# Shaping a nanobody against CcmA

A tyrosine on one helix of the target, ringed by binder side chains, was the most distinctive residue of this site. The target was the cytochrome c biogenesis ATP-binding export protein CcmA from Sodalis glossinidius, and the binder was a nanobody (VHH). Structures and outcomes alike were computed rather than measured, with each effect judged by comparing predicted interfaces.

Target sequence: MAIHNLACVRDERQLFSGLNEEFAPGDGVQIEGSNGAGKTLLLRILAGLTPPDAGEIRWRQRPLRQCRSDYYRELVYIGHRAAIKPVLTPRENLTFYQGITGLRNDYAIYRALEQVGLLGYEDVRAAGLSAGQQQRIALARLWLTSASLWILDEPLTAIDHQGAQALVRLFEQHCATGGMVIMTTHQPLPASRYRMRKVALRMAEATSCFG

Starting nanobody: EVQLVESGGGVVQPGGSLRLSCAASGFTFSKFDMHWVRQAPGKGPEWVSSIVSKGGRILYADSVKGRFTISRDNSKNTLYLQMNSLRPEDTALYYCARTPENVFIFSNLRNFFDYSSQGTLVTVSS

This is the structural model for those sequences.
């Protein structure tokens, strides 16, 4: 993935501009910056959910607009709000996801829910679960996906210490096989065997952050 | 060496029953999740059932729920599949498989198993 002169304006305020980065297979990338620096918006732009105000994104040396179908097949985006069906249980949500992406396997679903600490809740409607538990249903998709690019907005905030360790082991295995992870986090990560590259966003206006 | 040896296949009429056995050796059987997988002629592998080592959780494919029963006997290092109300579409090569302790990616069936048996043929025909 390549990012060329990427810029974003929100409410007549430039959040960032002139962003140039290159992300390779096997890269773990942490986007850093203060609140209001545009981290969430950058992740949405990279996920193709929001167009940038300037610049472009290239996927495998092609402009994103020329390869959208291929890009979306290789992408998992997990944002702040869980993209789940509240009327469905955790099991039913993940079954629906597997039905879109391939073979149904209830053993795989069981193990994914185990990794995010949702055993015992498999058959409780997601609407009856906490926001953090609902976010963990979305995170469980990472154990079930064949997507090579993962874009994750604060994935550790909804999960306990054991779940965070499981998630970091999953990131290491994903990157070791040529996958890519682009994420934000305010929490320290456990030690990683793969290079976690940091990309800093700075506020572009005089109202810049305090630290 | 890890070995999985299955038995109990054969020819049966629709509505009949068979019991498959899988004898395990060369590892601590009680510590591993165990599975039955089948492959119909000209098709890819299909997951049938699993029995989890911890807590004894049992899982079935929708196509076999209510007809098949997985069990294990850790004192005999043996996995079983009781197949009742057999249908022509159950005709397949059946084999048992083991999940390694450190599997973290479940995105396709081939990544779940480090060892599997050679298989026993089950034929359901009138």
């Amino acid at each position: 993935m390549a990012i060329h002169n990427l810029a974003c304006v929100r409410d007549e305020r430039q959040l960032f501009s002139g962003l140039n980065e290159e992300f390779a297979p096997g890269d773990g990338v942490q986007i850093e910056g203060s609140n209001g620096a545009g981290k969430t918006l950058l992740l949405r732009i990279l996920a193709g959910l929001t167009p940038p105000d300037a610049g472009e994104i290239r996927w495998r040396q092609r402009p994103l607009r020329q390869c959208r179908s291929d890009y979306y097949r290789e992408l998992v985006y997990i944002g702040h709000r869980a993209a789940i069906k509240p009327v469905l249980t955790p099991r039913e949500n993940l079954t629906f996801y597997q039905g879109i992406t391939g073979l149904r396997n209830d053993y795989a679903i069981y193990r994914a829910l185990e990794q995010v600490g949702l055993l015992g809740y498999e058959d409780v409607r997601a609407a009856g679960l906490s926001a953090g538990q609902q976010q963990r249903i979305a995170l469980a998709r990472l154990w079930l996906t064949s997507a090579s690019l993962w874009i994750l907005d604060e994935p550790l905030t909804a999960i306990d210490h054991q779940g965070a360790q499981a998630l970091v082991r999953l990131f290491e295995q994903h990157c070791a096989t040529g996958g890519m992870v682009i994420m934000t986090t305010h929490q320290p990560l456990p030690a990683s065997r793969y290079r976690m590259r940091k990309v800093a966003l700075r506020m572009a206006e005089a109202t810049s952050c305090f630290g | 060496e890890v070995q999985l040896v299955e038995s109990g296949g054969g020819v049966v009429q629709p509505g009949g029953s068979l019991r498959l056995s899988c004898a395990a050796s060369g590892f601590t059987f009680s510590k591993f999740d165990m599975h039955w997988v089948r492959q119909a002629p000209g098709k890819g592998p299909e997951w049938v059932s699993s029995i989890v080592s911890k807590g004894g959780r049992i899982l079935y494919a929708d196509s076999v729920k209510g007809r098949f029963t997985i069990s294990r006997d850790n004192s005999k290092n043996t996995l079983y599949l009781q197949m009742n109300s057999l249908r022509p579409e159950d005709t397949a090569l059946y084999y048992c498989a083991r999940t390694p302790e450190n599997v973290f990616i479940f995105s396709n069936l081939r990544n779940f198993f480090d060892y599997s048996s050679q298989g026993t043929l089950v034929t359901v025909s009138s």

Numbering runs sequentially along each chain and follows no antibody scheme. In the starting model, the target's tyrosine, Tyr107, lay against binder Asp33, His35, Trp47, Ser50, Val52 and Leu59. Asp33 hydrogen-bonded to it and formed a salt bridge with target Arg111. From the binder's long CDR3 loop, Phe106 rested on target Ala108, Arg111 and Trp143. Each variant was compared with its parent sequence, the best design up to that point.

## Variant 1

Changing serine 50 to leucine and serine 107 to alanine greatly reduced predicted binding. Binder Ser50 had touched target Tyr107, and binder Ser107 had touched target Ser146. The variant could not be placed reliably on the target, so no new contacts were available to explain the loss.

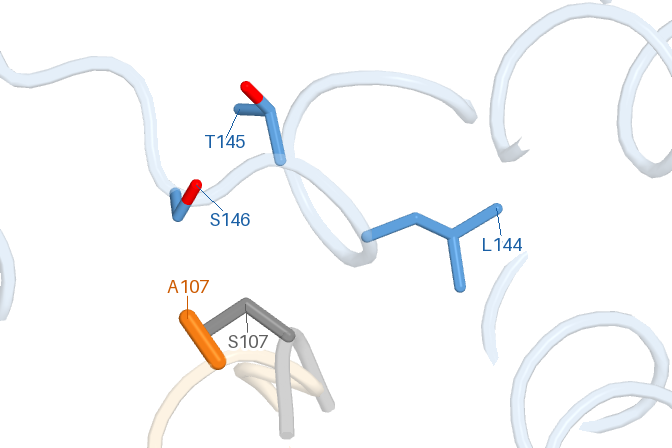
Serine 107 to alanine, with the old side chain gray, the new one orange, and target Leu144, Thr145 and Ser146 blue. Each close-up shows one of several predicted models, with close polar atoms joined by dashes; the description keeps to bonds found in a majority of the models.

## Variant 2

Serine 50 to isoleucine with valine 103 to glutamate came out far behind in the prediction. Ile50 reached target Leu103 as well as Tyr107, and Glu103 gained a hydrogen bond to target Gln115. However, binder Trp47 left target Asn105, Asp106 and Tyr107 for Leu103 and Arg104, suggesting that bulk at position 50 disturbed the neighbouring packing.

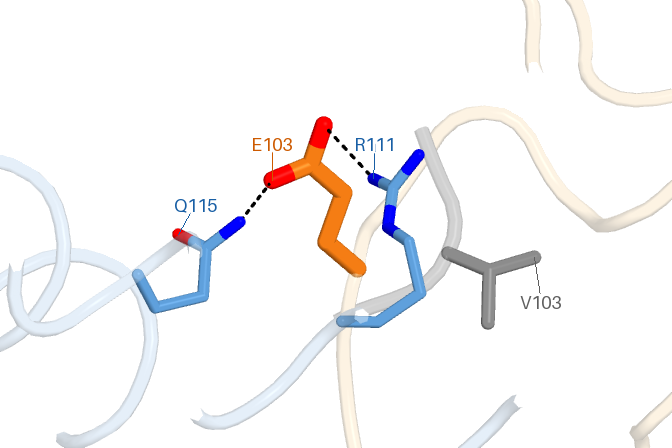
Valine 103 to glutamate, beside target Arg111 and Gln115.

## Variant 3

Phenylalanine 104 to valine and isoleucine 105 to arginine together improved predicted binding. Where Phe104 had only grazed the target, Val104 settled against its Leu170 and Gln173 and made a backbone hydrogen bond to its Trp143. Arg105 kept the contact with target Gln173 and added a hydrogen bond to His174. A compact side chain beside a long polar one may have suited this partly polar helix. Both changes entered the parent sequence.

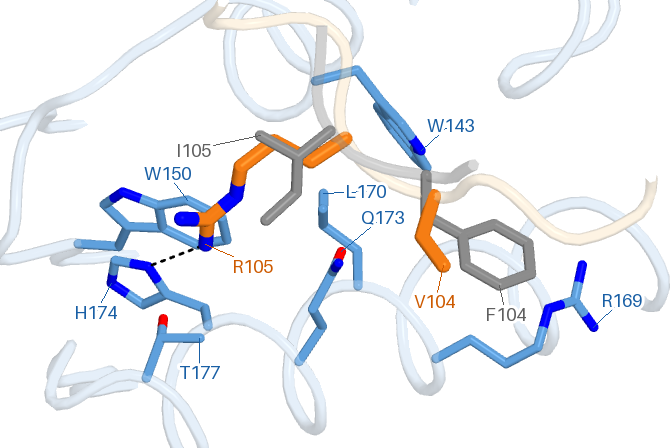
Phenylalanine 104 to valine and isoleucine 105 to arginine, near target Trp143, Leu170, Gln173 and His174.

## Variant 4

With histidine 35 to glutamine, arginine 105 to tryptophan and phenylalanine 106 to leucine, the design scored below the parent sequence. Gln35 still touched target Tyr107, and Leu106 added target Ala112 and Leu144. Trp105 lay against target His174 without arginine's hydrogen bond, and binder Val104 lost its bond to target Trp143. These losses perhaps outweighed the added contacts.

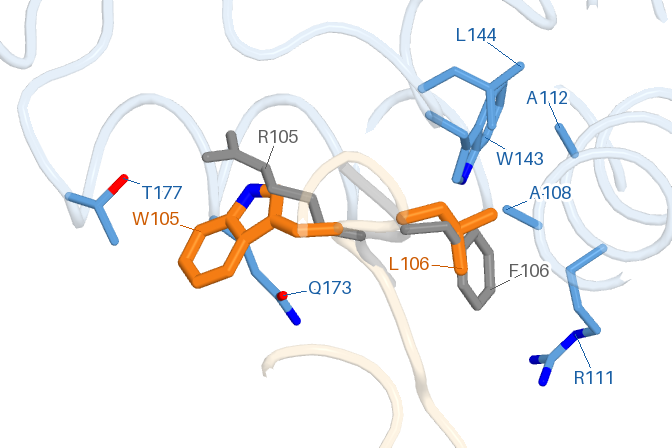
Arginine 105 to tryptophan and phenylalanine 106 to leucine, among target Arg111, Trp143, Gln173 and Thr177.

## Variant 5

Serine 107 to valine plus phenylalanine 112 to tyrosine was predicted to be neutral. Val107 touched target Thr145 in addition to Ser146. Tyr112 stayed on target Tyr107 and hydrogen-bonded to Asn105, but gave up Ala108. The extra bond brought no evident net gain, and the parent sequence stood.

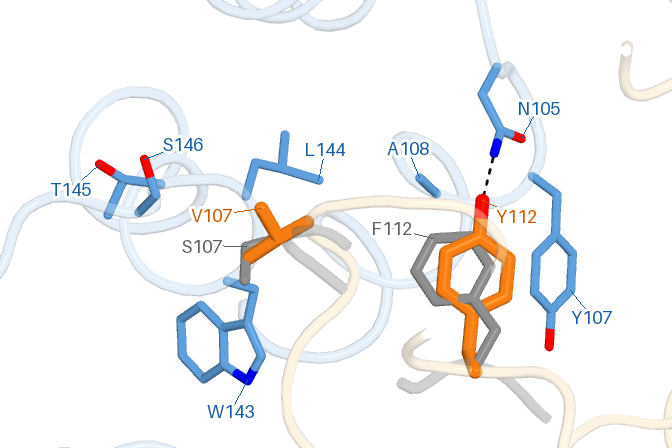
Serine 107 to valine and phenylalanine 112 to tyrosine, with target Asn105, Tyr107, Thr145 and Ser146.

## Variant 6

The combination of serine 50 to isoleucine, arginine 57 to leucine and phenylalanine 106 to glutamine underperformed in silico. Leu57 could not keep arginine's salt bridge to target Glu122. Gln106 abandoned target Ala108, Arg111 and Trp143 for hydrogen bonds to Gln98 and Asn105. The nanobody shifted, and its Trp47 changed partners as in variant 2, which also carried Ile50. Any of the three changes could have contributed.

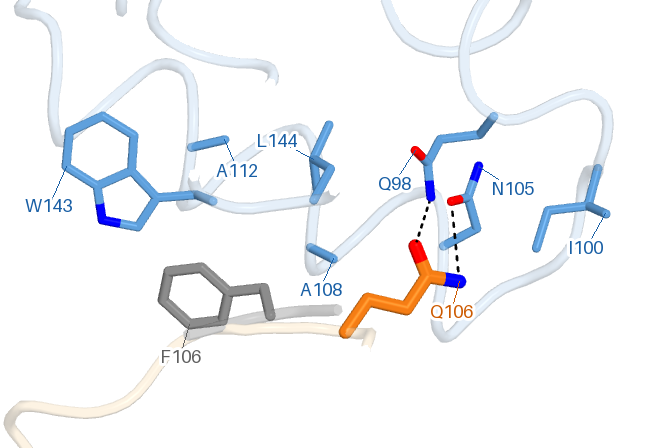
Phenylalanine 106 to glutamine, with target Gln98, Asn105, Ala108 and Trp143.

## Variant 7

After changing valine 104 to isoleucine and arginine 110 to histidine, predicted binding was essentially unchanged. Ile104 added contact with target Arg169 but lost the backbone bond to Trp143, possibly an even trade. Binder position 110 had no lasting contact with either side chain. Neither change was kept.

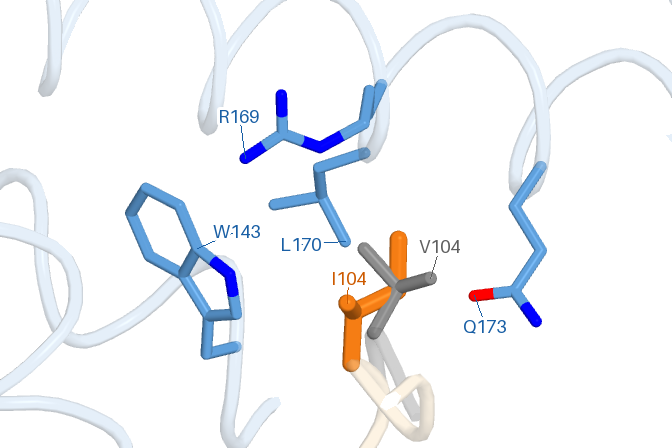
Valine 104 to isoleucine, near target Trp143, Arg169, Leu170 and Gln173.

## Variant 8

Glycine 55 to asparagine with phenylalanine 112 to leucine came out ahead in the prediction. Asn55 hydrogen-bonded to target Tyr110, supplying a polar side chain where glycine had none. Leu112 held target Tyr107 while releasing Asn105 and Ala108, and binder Phe106 gained target Ala112 and Gln115. The new bond was a plausible cause, though it was not tested alone. Both changes were carried forward.

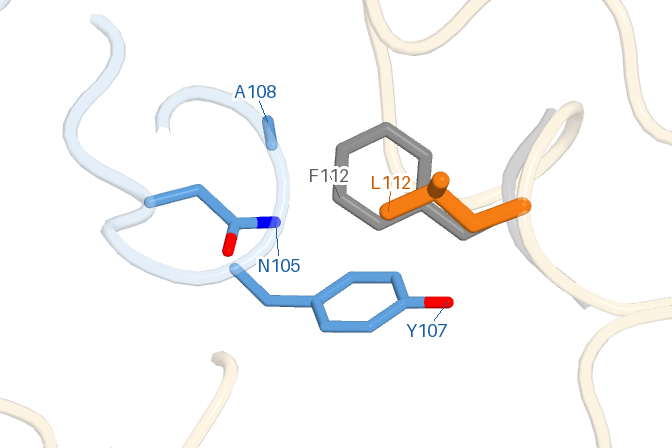
Phenylalanine 112 to leucine, beside target Asn105, Tyr107 and Ala108.

## Variant 9

Arginine 57 to lysine and valine 104 to isoleucine scored about level with the parent sequence, which was retained. Lys57 remained on target Tyr110, losing both the salt bridge to Glu122 and the closeness to positively charged Arg91. Lost attraction and relieved repulsion may have cancelled. Ile104 touched the same target residues as valine.

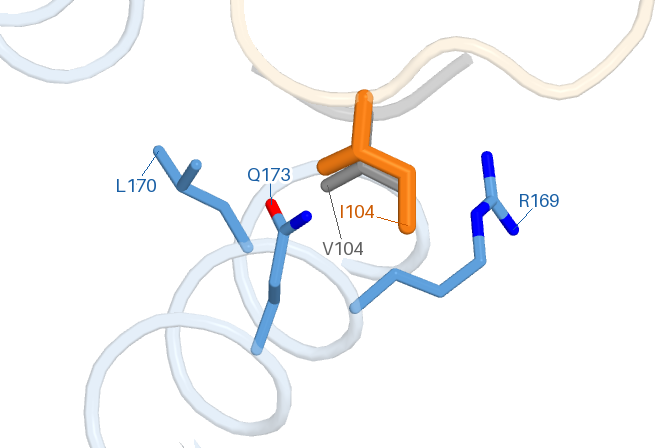
Valine 104 to isoleucine, with target Arg169, Leu170 and Gln173.

## Variant 10

Changing leucine 59 to valine, valine 104 to alanine and arginine 105 to leucine was predicted to be deleterious. The shorter Val59 lost target Asp106 and Tyr110, while Ala104 lost target Leu170 despite making a backbone bond to Trp143. Leu105 found hydrophobic partners but could not hydrogen-bond to target His174. As in variant 4, removing that arginine accompanied a decline, though thinner packing could also have mattered.

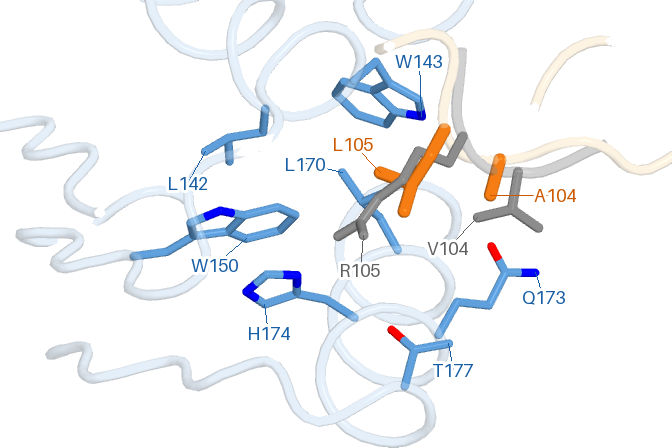
Valine 104 to alanine and arginine 105 to leucine, among target Trp143, Trp150, Leu170 and His174.

## Variant 11

A variant carrying arginine 57 to lysine, leucine 109 to tyrosine and leucine 112 to tyrosine outperformed the parent sequence in silico. Leu109 had only brushed target Asn105, whereas Tyr109 lay against target Leu103, as binder Trp47 now did too. Tyr112 added a hydrogen bond to target Asn105, and Lys57 again shed both charge interactions. Since Lys57 and Tyr112 had appeared in neutral variants, Tyr109 or the combination may have been responsible. All three joined the parent sequence.

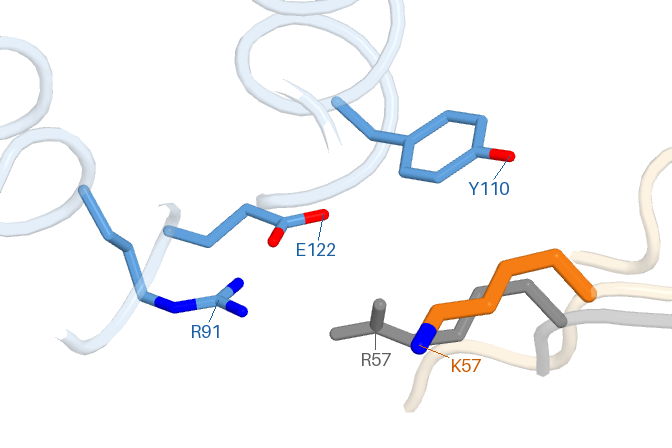
Arginine 57 to lysine, with target Arg91, Tyr110 and Glu122.

## Variant 12

Valine 52 to isoleucine together with valine 103 to proline reduced predicted binding. Ile52 kept target Tyr107 and Tyr110, and Pro103 made firmer contact with target Arg111. Elsewhere, binder Trp47 and Phe113 lost target Leu103, and binder Arg105 lost target Leu170. Proline's constrained backbone might have reshaped the loop, although the larger Ile52 could not be excluded.

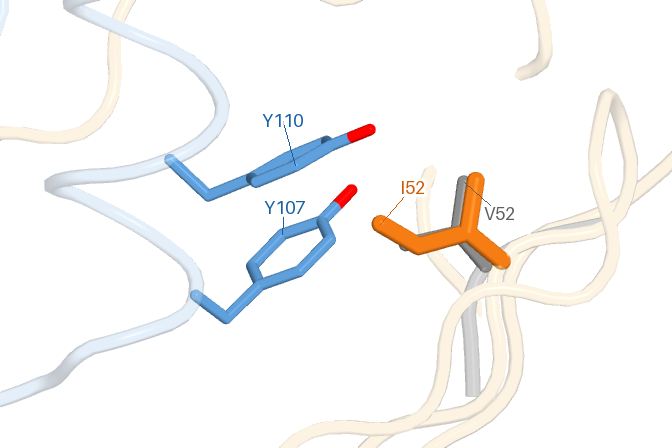
Valine 52 to isoleucine, beside target Tyr107 and Tyr110.

## Variant 13

Aspartate 33 to glycine, tyrosine 109 to phenylalanine and phenylalanine 113 to leucine scored far below the parent sequence. Glycine removed both the hydrogen bond to target Tyr107 and the salt bridge to Arg111. Binder positions 47, 109 and 113 also lost target Leu103. Giving up a polar anchor and a hydrophobic patch together probably explained the size of the drop.

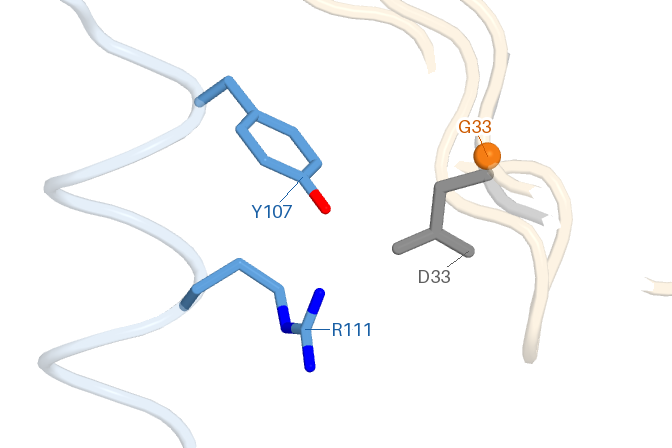
Aspartate 33 to glycine, with target Tyr107 and Arg111.

## Variant 14

Serine 50 to phenylalanine, valine 52 to methionine and lysine 57 to leucine were jointly predicted to be strongly deleterious. Phe50 and Leu57 kept their predecessors' partners, but Met52 lost target Tyr107 and Tyr110. Binder Asn55 lost its bond to target Tyr110, and binder Leu59 left target Tyr107. The larger side chains may have crowded the space around these rings.

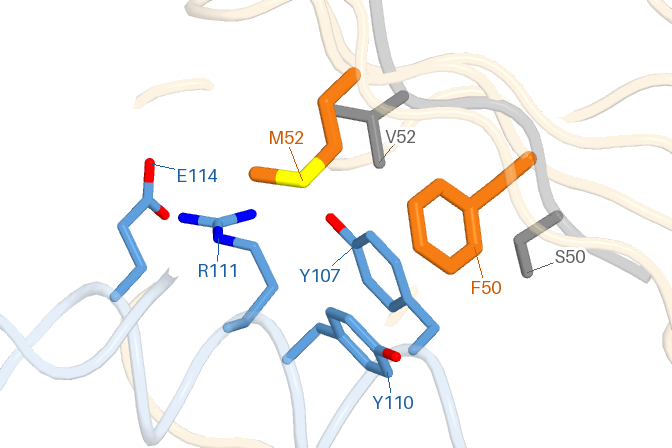
Serine 50 to phenylalanine and valine 52 to methionine, near target Tyr107, Tyr110, Arg111 and Glu114.

## Variant 15

Valine 104 to isoleucine with serine 107 to valine left predicted binding about the same. Ile104 exchanged target Leu170 for Arg169 and Gln173. Val107 gained target Ser146 but lost the backbone hydrogen bond to Trp143. These trades apparently balanced, and neither change was adopted.

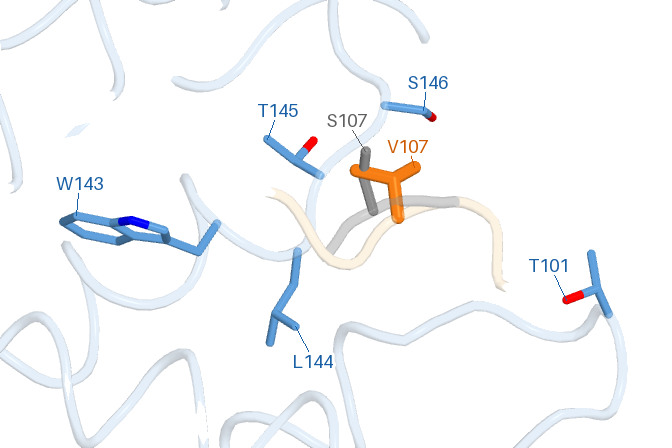
Serine 107 to valine, with target Trp143, Leu144, Thr145 and Ser146.

## The resulting design

Variant 11 was the best overall, scoring far above the start with a confidently predicted interface. It carried glycine 55 to asparagine, arginine 57 to lysine, phenylalanine 104 to valine, isoleucine 105 to arginine, leucine 109 to tyrosine and phenylalanine 112 to tyrosine.

Final nanobody: EVQLVESGGGVVQPGGSLRLSCAASGFTFSKFDMHWVRQAPGKGPEWVSSIVSKNGKILYADSVKGRFTISRDNSKNTLYLQMNSLRPEDTALYYCARTPENVVRFSNYRNYFDYSSQGTLVTVSS

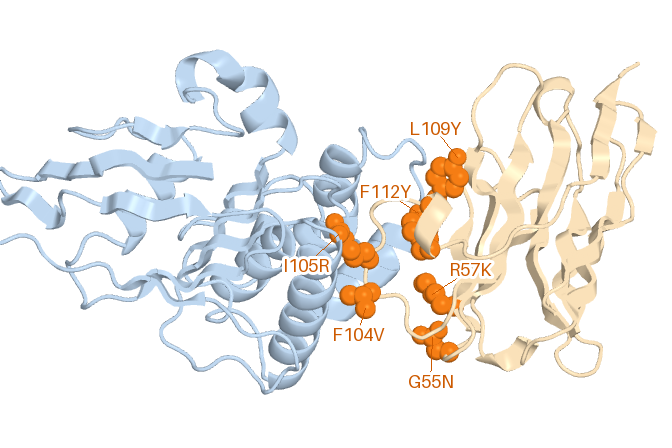
The whole final complex, with the target pale blue, the binder pale orange and side chains differing from the start as orange spheres.

## What this target wants from a binder

Because changes always came in groups, preferences at single positions remain inferences. The predictions favored a close fit around target Tyr107 and Tyr110. On the binder, that meant aspartate at 33 to link target Tyr107 and Arg111, a small serine at 50, aliphatic valine at 52 and leucine at 59, and a hydrogen-bonding asparagine at 55.

In CDR3, they favored valine or isoleucine at 104 and arginine at 105, facing the target helix that bears Leu170 and His174. Binder Phe106 supplied aromatic packing and a backbone bond to target Trp143. Aromatic binder residues at 47, 109 and 113 covered target Leu103, while binder Tyr112 joined target Asn105 and Tyr107.

The predictions tolerated lysine or arginine at binder position 57, valine at 107 and histidine at 110. They disfavored designs that enlarged positions 50 or 52, removed Asp33, replaced Phe106, put glutamate or proline at 103, or traded Arg105 for a hydrophobic residue, even when new contacts appeared.